# Design review: a minibinder against a TusA family sulfurtransferase

Target, a bacterial TusA family sulfurtransferase: MEHEIKKHLNLHGVACPMNFVKTKLALEELESGEYLEVILDEGEPMLNVPRSLKEEGHRVVKVEPIGETFRVVVKKG

Starting binder, 72 residues: GSDDDLIRELEEAFREFQKRFPDEDDEDARELQQLVKEFAEMVKNNPEFRKRSKSAIRAVIDLLRSELEEAR

Predicted starting complex, target first:
């Protein structure tokens, strides 16, 4: 399923909690139902950021490997 | 090994999710099912991806379990 990405955020190399803060700030620029693409590292970013976004009412709709990172698409809640 | 356990856990979580949220429920459930179907195929077809992606696999499992918990 292809999504129209409104905003792209590359967080390669960005550790928690700053990656989480930046993702939340990016989502504030979107309207409900719009999509954010976030690039996250394996490890704590992948464990923590998607969970925190779901807790705040957003939905992860895609997880795709890109090289050593992951492309995560988030639908703003 | 621990990789096999993690894959089994992903498969179990996905089966439970499919039973609870059949494809015809709503768009949100369909999107998550599509995510997991695509992700599970990548995991199944690529042993090196399984090794490098334990946190990503856990994250998908946790997303599925969170949806199951909220549906109770």
């Amino acid at each position: 399923m292809e999504h129209e990405i409104k905003k792209h955020l590359n967080l390669h190399g960005v550790a928690c909690p700053m990656n989480f803060v930046k993702t939340k700030l990016a989502l504030e620029e979107l309207e409900s139902g719009e999509y954010l693409e976030v690039i996250l590292d394996e490890g704590e970013p992948m464990l923590n950021v998607p969970r925190s976004l779901k807790e705040e009412g957003h939905r992860v709709v895609k997880v795709e490997p890109i090289g050593e990172t992951f492309r995560v698409v988030v639908k703003k809640g | 090994g621990s990789d096999d356990d993690l894959i089994r856990e992903l498969e179990e979580a996905f089966r439970e999710f499919q039973k609870r949220f059949p494809d015809e429920d709503d768009e949100d459930a369909r999107e998550l099912q599509q995510l997991v179907k695509e992700f599970a195929e990548m995991v199944k077809n690529n042993p090196e991806f399984r090794k490098r992606s334990k946190s990503a696999i856990r994250a998908v499992i946790d997303l599925l379990r969170s949806e199951l918990e909220e549906a109770r």

The binder's second helix lay along the target strand around Val61 and Val63, flanked by Arg59, Lys62 and Lys75. Its third helix reached target Phe70, the Glu42–Gly43 loop and the helix bearing Met46, Leu47 and Lys54. All structures and binding effects described here were computed, not measured in a laboratory.

## 1. Glu31Arg/Leu35Glu/Phe49Arg

In helix 2, Glu31 formed a salt bridge with target Lys75, and Leu35 covered target Val60 through Val63. Phe49, in helix 3, touched target Pro65 and Phe70. With these swaps, predicted binding appeared greatly diminished. No reliable pose emerged, perhaps because charges landed on nonpolar surface and arginine faced a lysine.

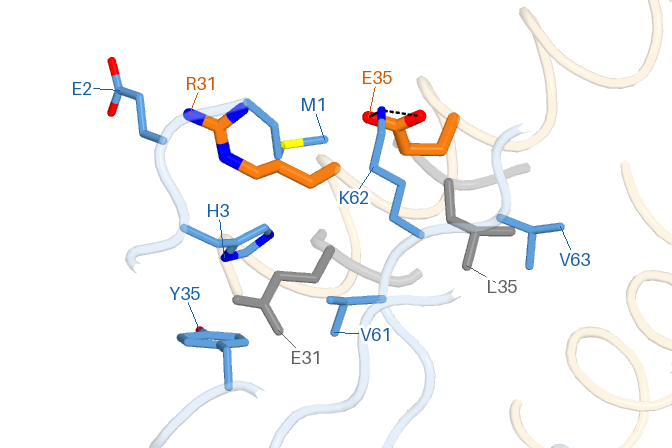
Leu35Glu and Glu31Arg near target Tyr35 and Val61 to Val63, with old side chains gray, new ones orange and target residues blue. Only one of the repeated predictions is pictured each time, with dashes for its possible hydrogen bonds; only those that persist from model to model count as bonds in the text.

## 2. Ser55Phe/Ala56Val

In helix 3, Ser55 hydrogen-bonded to the backbone of target Gly43, while Ala56 rested against target Met46 and Phe70. The swaps yielded a binder predicted to grip far less firmly than the working design. It could not be placed with confidence, suggesting too little room for one or both larger side chains.

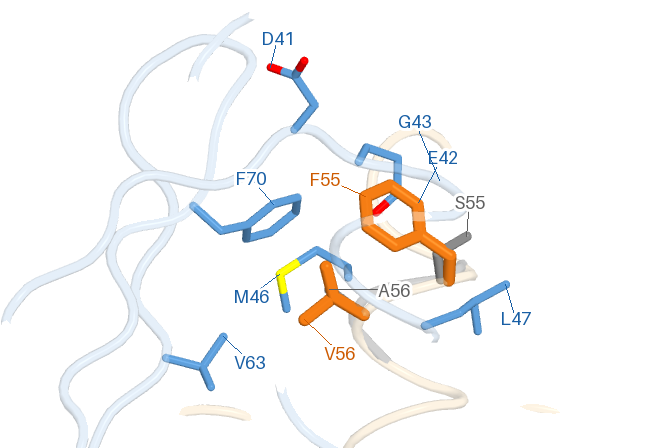
Ser55Phe/Ala56Val laid onto the earlier pose, near target Glu42, Gly43, Met46 and Phe70.

## 3. Leu35Met

Leu35 lay across target Val60 through Val63. Swapped into the working design, methionine boosted predicted binding and was carried forward. Met35 touched target Val61 and Lys62, while binder Lys54 and Ala56 lost backbone hydrogen bonds to target Glu42. These contacts did not explain the gain, though a flexible, unbranched chain may have suited the strand.

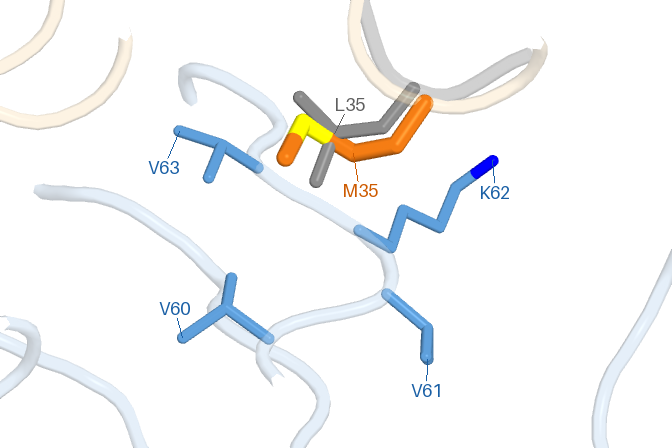
Leu35Met beside target Val60, Val61, Lys62 and Val63.

## 4. Glu27Tyr/Glu70Pro

Glu27 in helix 2 paired with target Lys75, and Glu70 in helix 3 with target Lys54. Relative to the working design, the swaps made the modelled interaction weaker. Tyr27 only grazed its lysine, and Pro70 made no lasting contact. Lost salt bridges or proline's disruption of the helix could have been responsible.

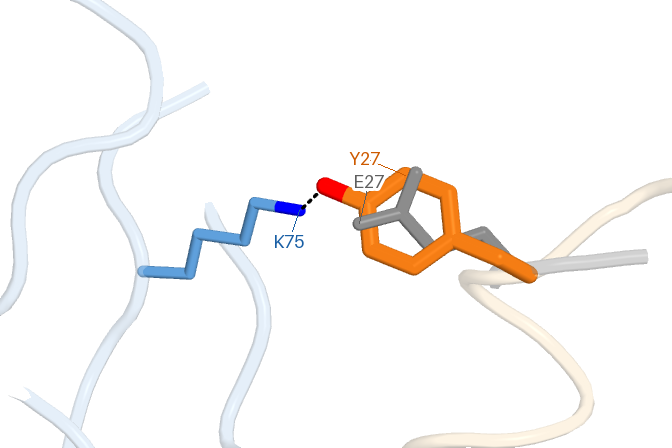
Glu27Tyr beside target Lys75.

## 5. Asp3Ala/Asp62Glu/Glu67Asp

Asp3 in helix 1 and Asp62 in helix 3 had no stable target partners, while Glu67 paired with target Lys54. For this mutant, predicted affinity improved, and all three swaps were kept. Glu62 reached target Arg51, Asp67 retained the salt bridge, and Ala3 stayed off the interface. Glutamate's longer reach toward a positive residue plausibly helped, but no swap was tested alone.

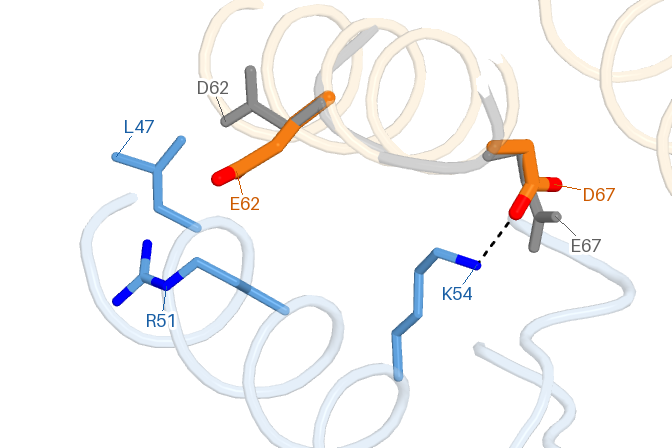
Glu67Asp and Asp62Glu near target Leu47, Arg51 and Lys54.

## 6. Ser55Leu/Glu62Lys

Ser55 hydrogen-bonded to target Gly43, and Glu62 leaned on target Arg51. When binding was computed, the pair hurt it severely. Leu55 touched target Gly43 and Leu47 without that bond, the new lysine found no partner, and binder Ser53, Arg58 and Ala59 lost their packing. Leucine may have pushed helix 3 away, and target Arg51 may have repelled the lysine.

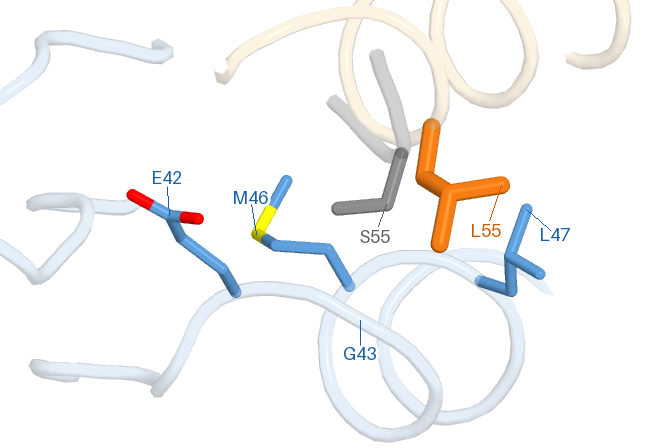
Ser55Leu among target Glu42, Gly43, Met46 and Leu47.

## 7. Glu38Asp/Arg52Gly

Glu38 in helix 2 bonded to target Lys62 and the Met1 backbone, while Arg52 in helix 3 skimmed the target's loops. With both swaps, predicted binding appeared essentially unaffected, and neither was kept. Asp38 lost its partners, but binder residues 53 to 55 gained backbone hydrogen bonds to target Glu42, possibly offsetting the losses.

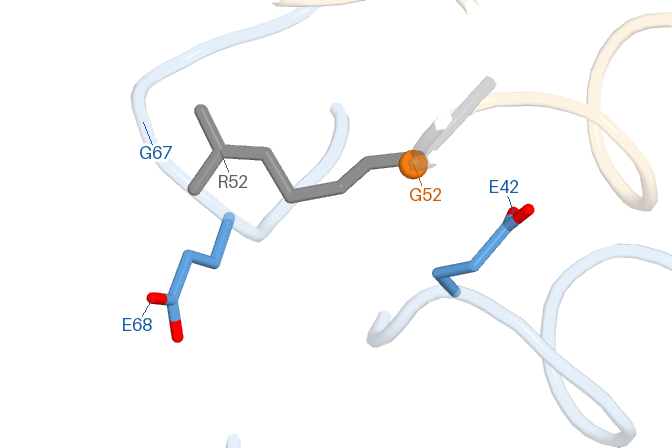
Arg52Gly near target Glu42, Gly67 and Glu68.

## 8. Ser53Ala

Ser53 in helix 3 sat against target Phe70. Alanine yielded a binder expected to grip less firmly than the working design. It scarcely reached the ring, and binder Glu31 and Glu62 lost contact with target Tyr35 and Arg51, respectively. The hydroxyl may have helped seat this stretch of helix.

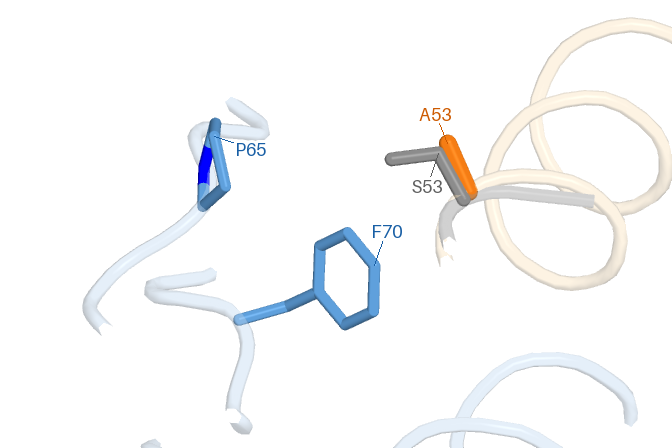
Ser53Ala beside target Pro65 and Phe70.

## 9. Glu31Leu/Val60Thr

Glu31 bonded to target Tyr35, Arg59 and Lys75, while binder Val60 in helix 3 brushed target Val63. Introduced into the working design, these swaps sharply impaired predicted binding. No dependable pose remained. Removing a carboxylate from a positive patch seemed the likelier cause, though threonine could also have destabilized the helix.

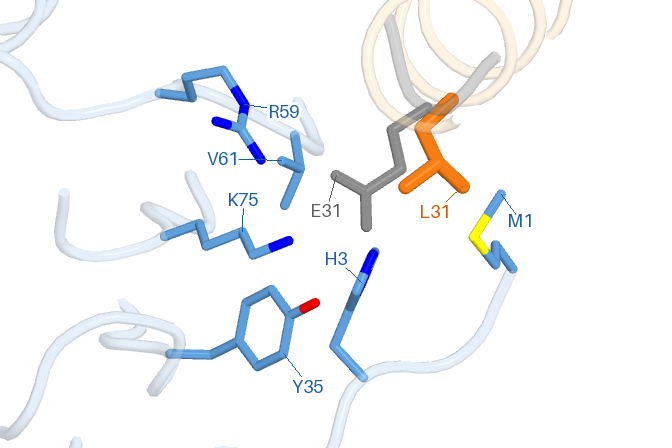
Glu31Leu laid onto the earlier pose, near target Tyr35, Arg59 and Lys75.

## 10. Ala56Tyr/Glu70Tyr

Ala56 was tucked against target Phe70, and Glu70 lightly touched target Lys54. Relative to the working design, the tyrosines made the computed interaction much weaker. The binder's placement became uncertain, and crowding at position 56 was a plausible but unproven cause.

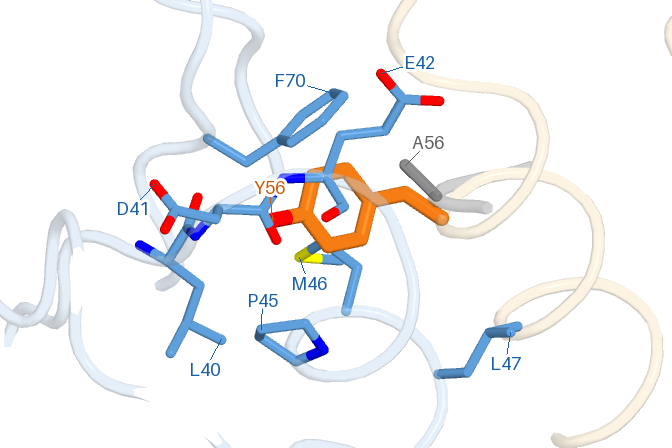
Ala56Tyr overlaid on the earlier pose, near target Glu42, Met46 and Phe70.

## 11. Arg52Lys/Ala56Tyr/Asp67Pro

Arg52 skimmed the target's loops, Ala56 met target Phe70, and Asp67 paired with target Lys54. For this mutant, predicted affinity declined steeply, again without a trustworthy pose. The recurrence of Tyr56 pointed to crowding, although proline also removed an acid and may have distorted helix 3.

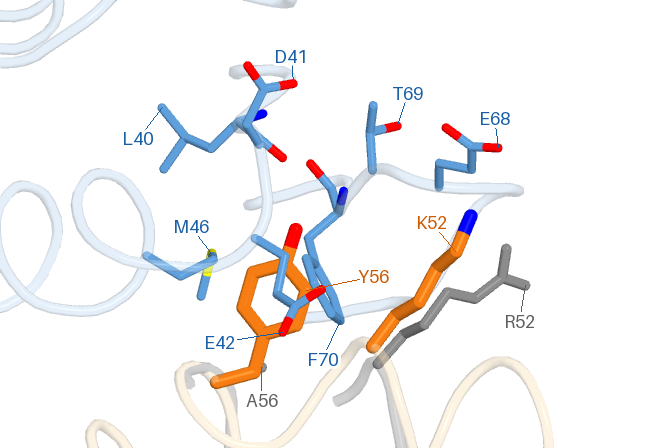
Ala56Tyr and Arg52Lys overlaid on the earlier pose, near target Glu42, Met46, Glu68 and Phe70.

## 12. Phe39Met/Ser55Ile

Phe39 in helix 2 covered target Val63, and Ser55 hydrogen-bonded to target Gly43. When modelled, the pair hurt binding badly. Met39 hardly reached the valine. Ile55 touched target Gly43, Met46 and Leu47, but binder Ser53, Arg58 and Ala59 lost their packing. The same losses had accompanied Leu55, suggesting that bulk here acted as a wedge.

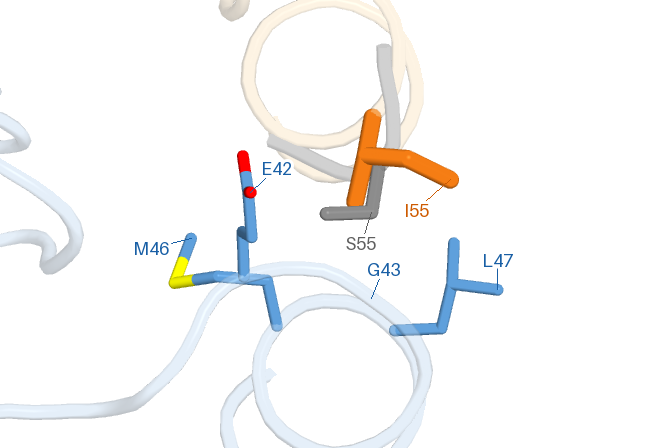
Ser55Ile among target Glu42, Gly43, Met46 and Leu47.

## 13. Gln34Glu

Gln34 in helix 2 rested on target Met1. With glutamate there, predicted binding appeared about the same, and the swap was not kept. Contact with the methionine faded while binder Glu27 gained a salt bridge to target Lys75, perhaps an even trade.

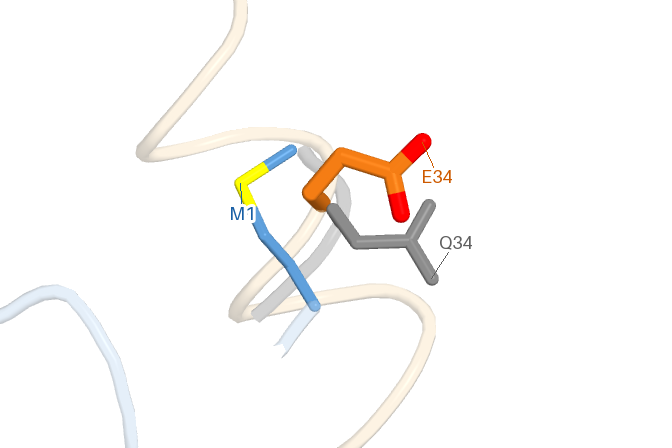
Gln34Glu beside target Met1.

## 14. Met42Asn/Phe49Val

Met42 in helix 2 touched target Glu64 and Pro65, and Phe49 also met that proline. The swaps yielded a binder predicted to grip more firmly, which became the working design. Both smaller residues still touched the proline. New hydrogen bonds involving backbone atoms joined binder Asp28, Arg52 and Lys54 to target Arg59, Gly67 and Glu42, respectively, though Ser55 lost its bond to target Gly43. Less bulk may have let the helices settle differently.

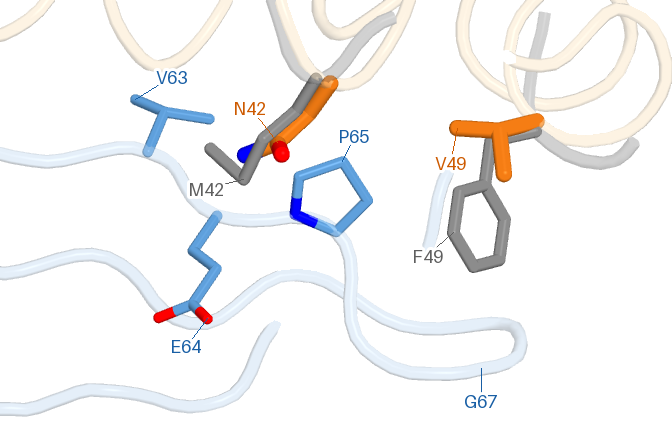
Met42Asn/Phe49Val near target Val63, Glu64, Pro65 and Gly67.

## 15. Glu31Asp/Met35Phe/Glu62Gln

Glu31 formed salt bridges with target Arg59 and Lys75, Met35 covered target Val61 through Val63, and Glu62 paired with target Arg51. Swapped into the working design, the trio impaired predicted binding. Phe35 extended to target Val60, but Asp31 and Gln62 made only glancing contacts. Shortening one acid and neutralizing the other probably cost more than any added packing returned.

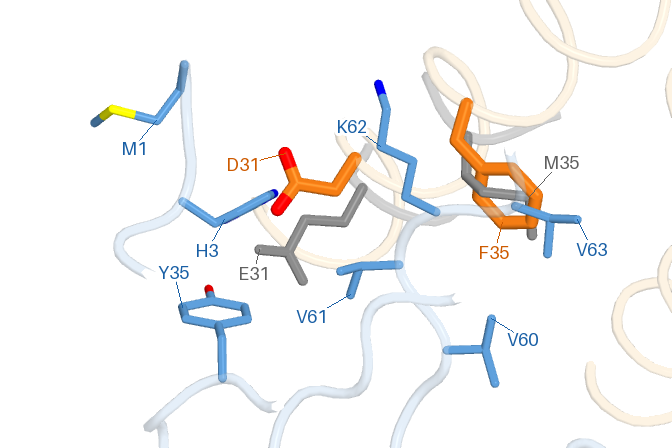
Met35Phe and Glu31Asp near target His3, Tyr35 and Val60 to Val63.

## 16. Glu12Arg/Glu38Asp

Glu12 in helix 1 had no regular target contact, while Glu38 paired with target Lys62. Relative to the working design, the modelled interaction was neither clearly stronger nor weaker, and the swaps were not kept. Arg12 stayed off the interface and Asp38 lost the salt bridge, which again seemed dispensable.

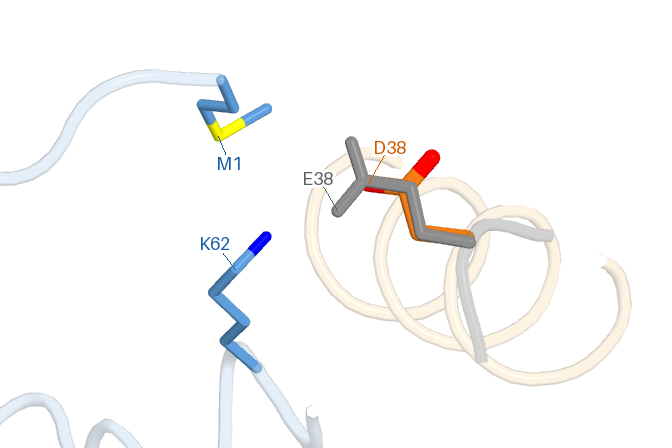
Glu38Asp near target Met1 and Lys62.

## The final design and what the target wants

The best design was mutant 14, which carried Asp3Ala/Leu35Met/Met42Asn/Phe49Val/Asp62Glu/Glu67Asp. It was predicted to bind far better than the start, with a confidently modelled interface.

Final binder: GSADDLIRELEEAFREFQKRFPDEDDEDARELQQMVKEFAENVKNNPEVRKRSKSAIRAVIELLRSDLEEAR

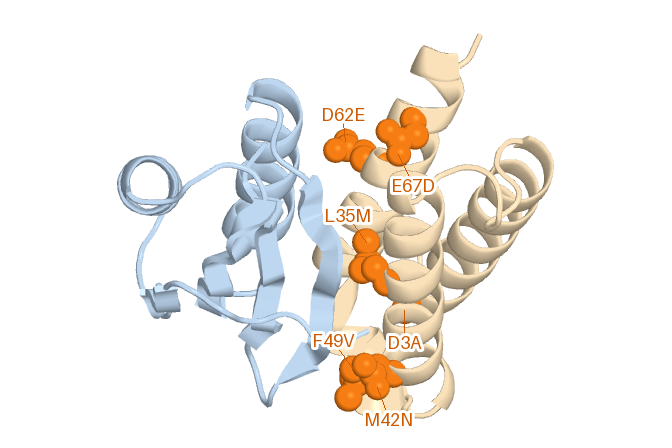
The final complex, with the target pale blue, the binder pale orange and side chains that differ from the start as orange spheres.

On binder helix 2, the predictions favored nonpolar cover for target Val61 through Val63, supplied by Met35 and Phe39, and a full-length acid at position 31 facing target Arg59 and Lys75. Around target Pro65, they preferred the smaller Asn42 and Val49 as a pair.

On helix 3, they favored small residues, Ser53, Ser55 and Ala56, against target Phe70 and the Glu42–Gly43 loop, followed by acids at positions 62 and 67 for target Arg51 and Lys54. Binder Leu63 also touched target Lys54 and Val60 but was never varied. Positions 12, 34, 38 and 52 tolerated some change.

Of these preferences, only Met35 and Ser53 rested on single swaps. With that caution, the predictions argued against bulk at positions 55 and 56, loss of glutamate at 31 or 62, charge on the nonpolar strand surface, and proline late in helix 3.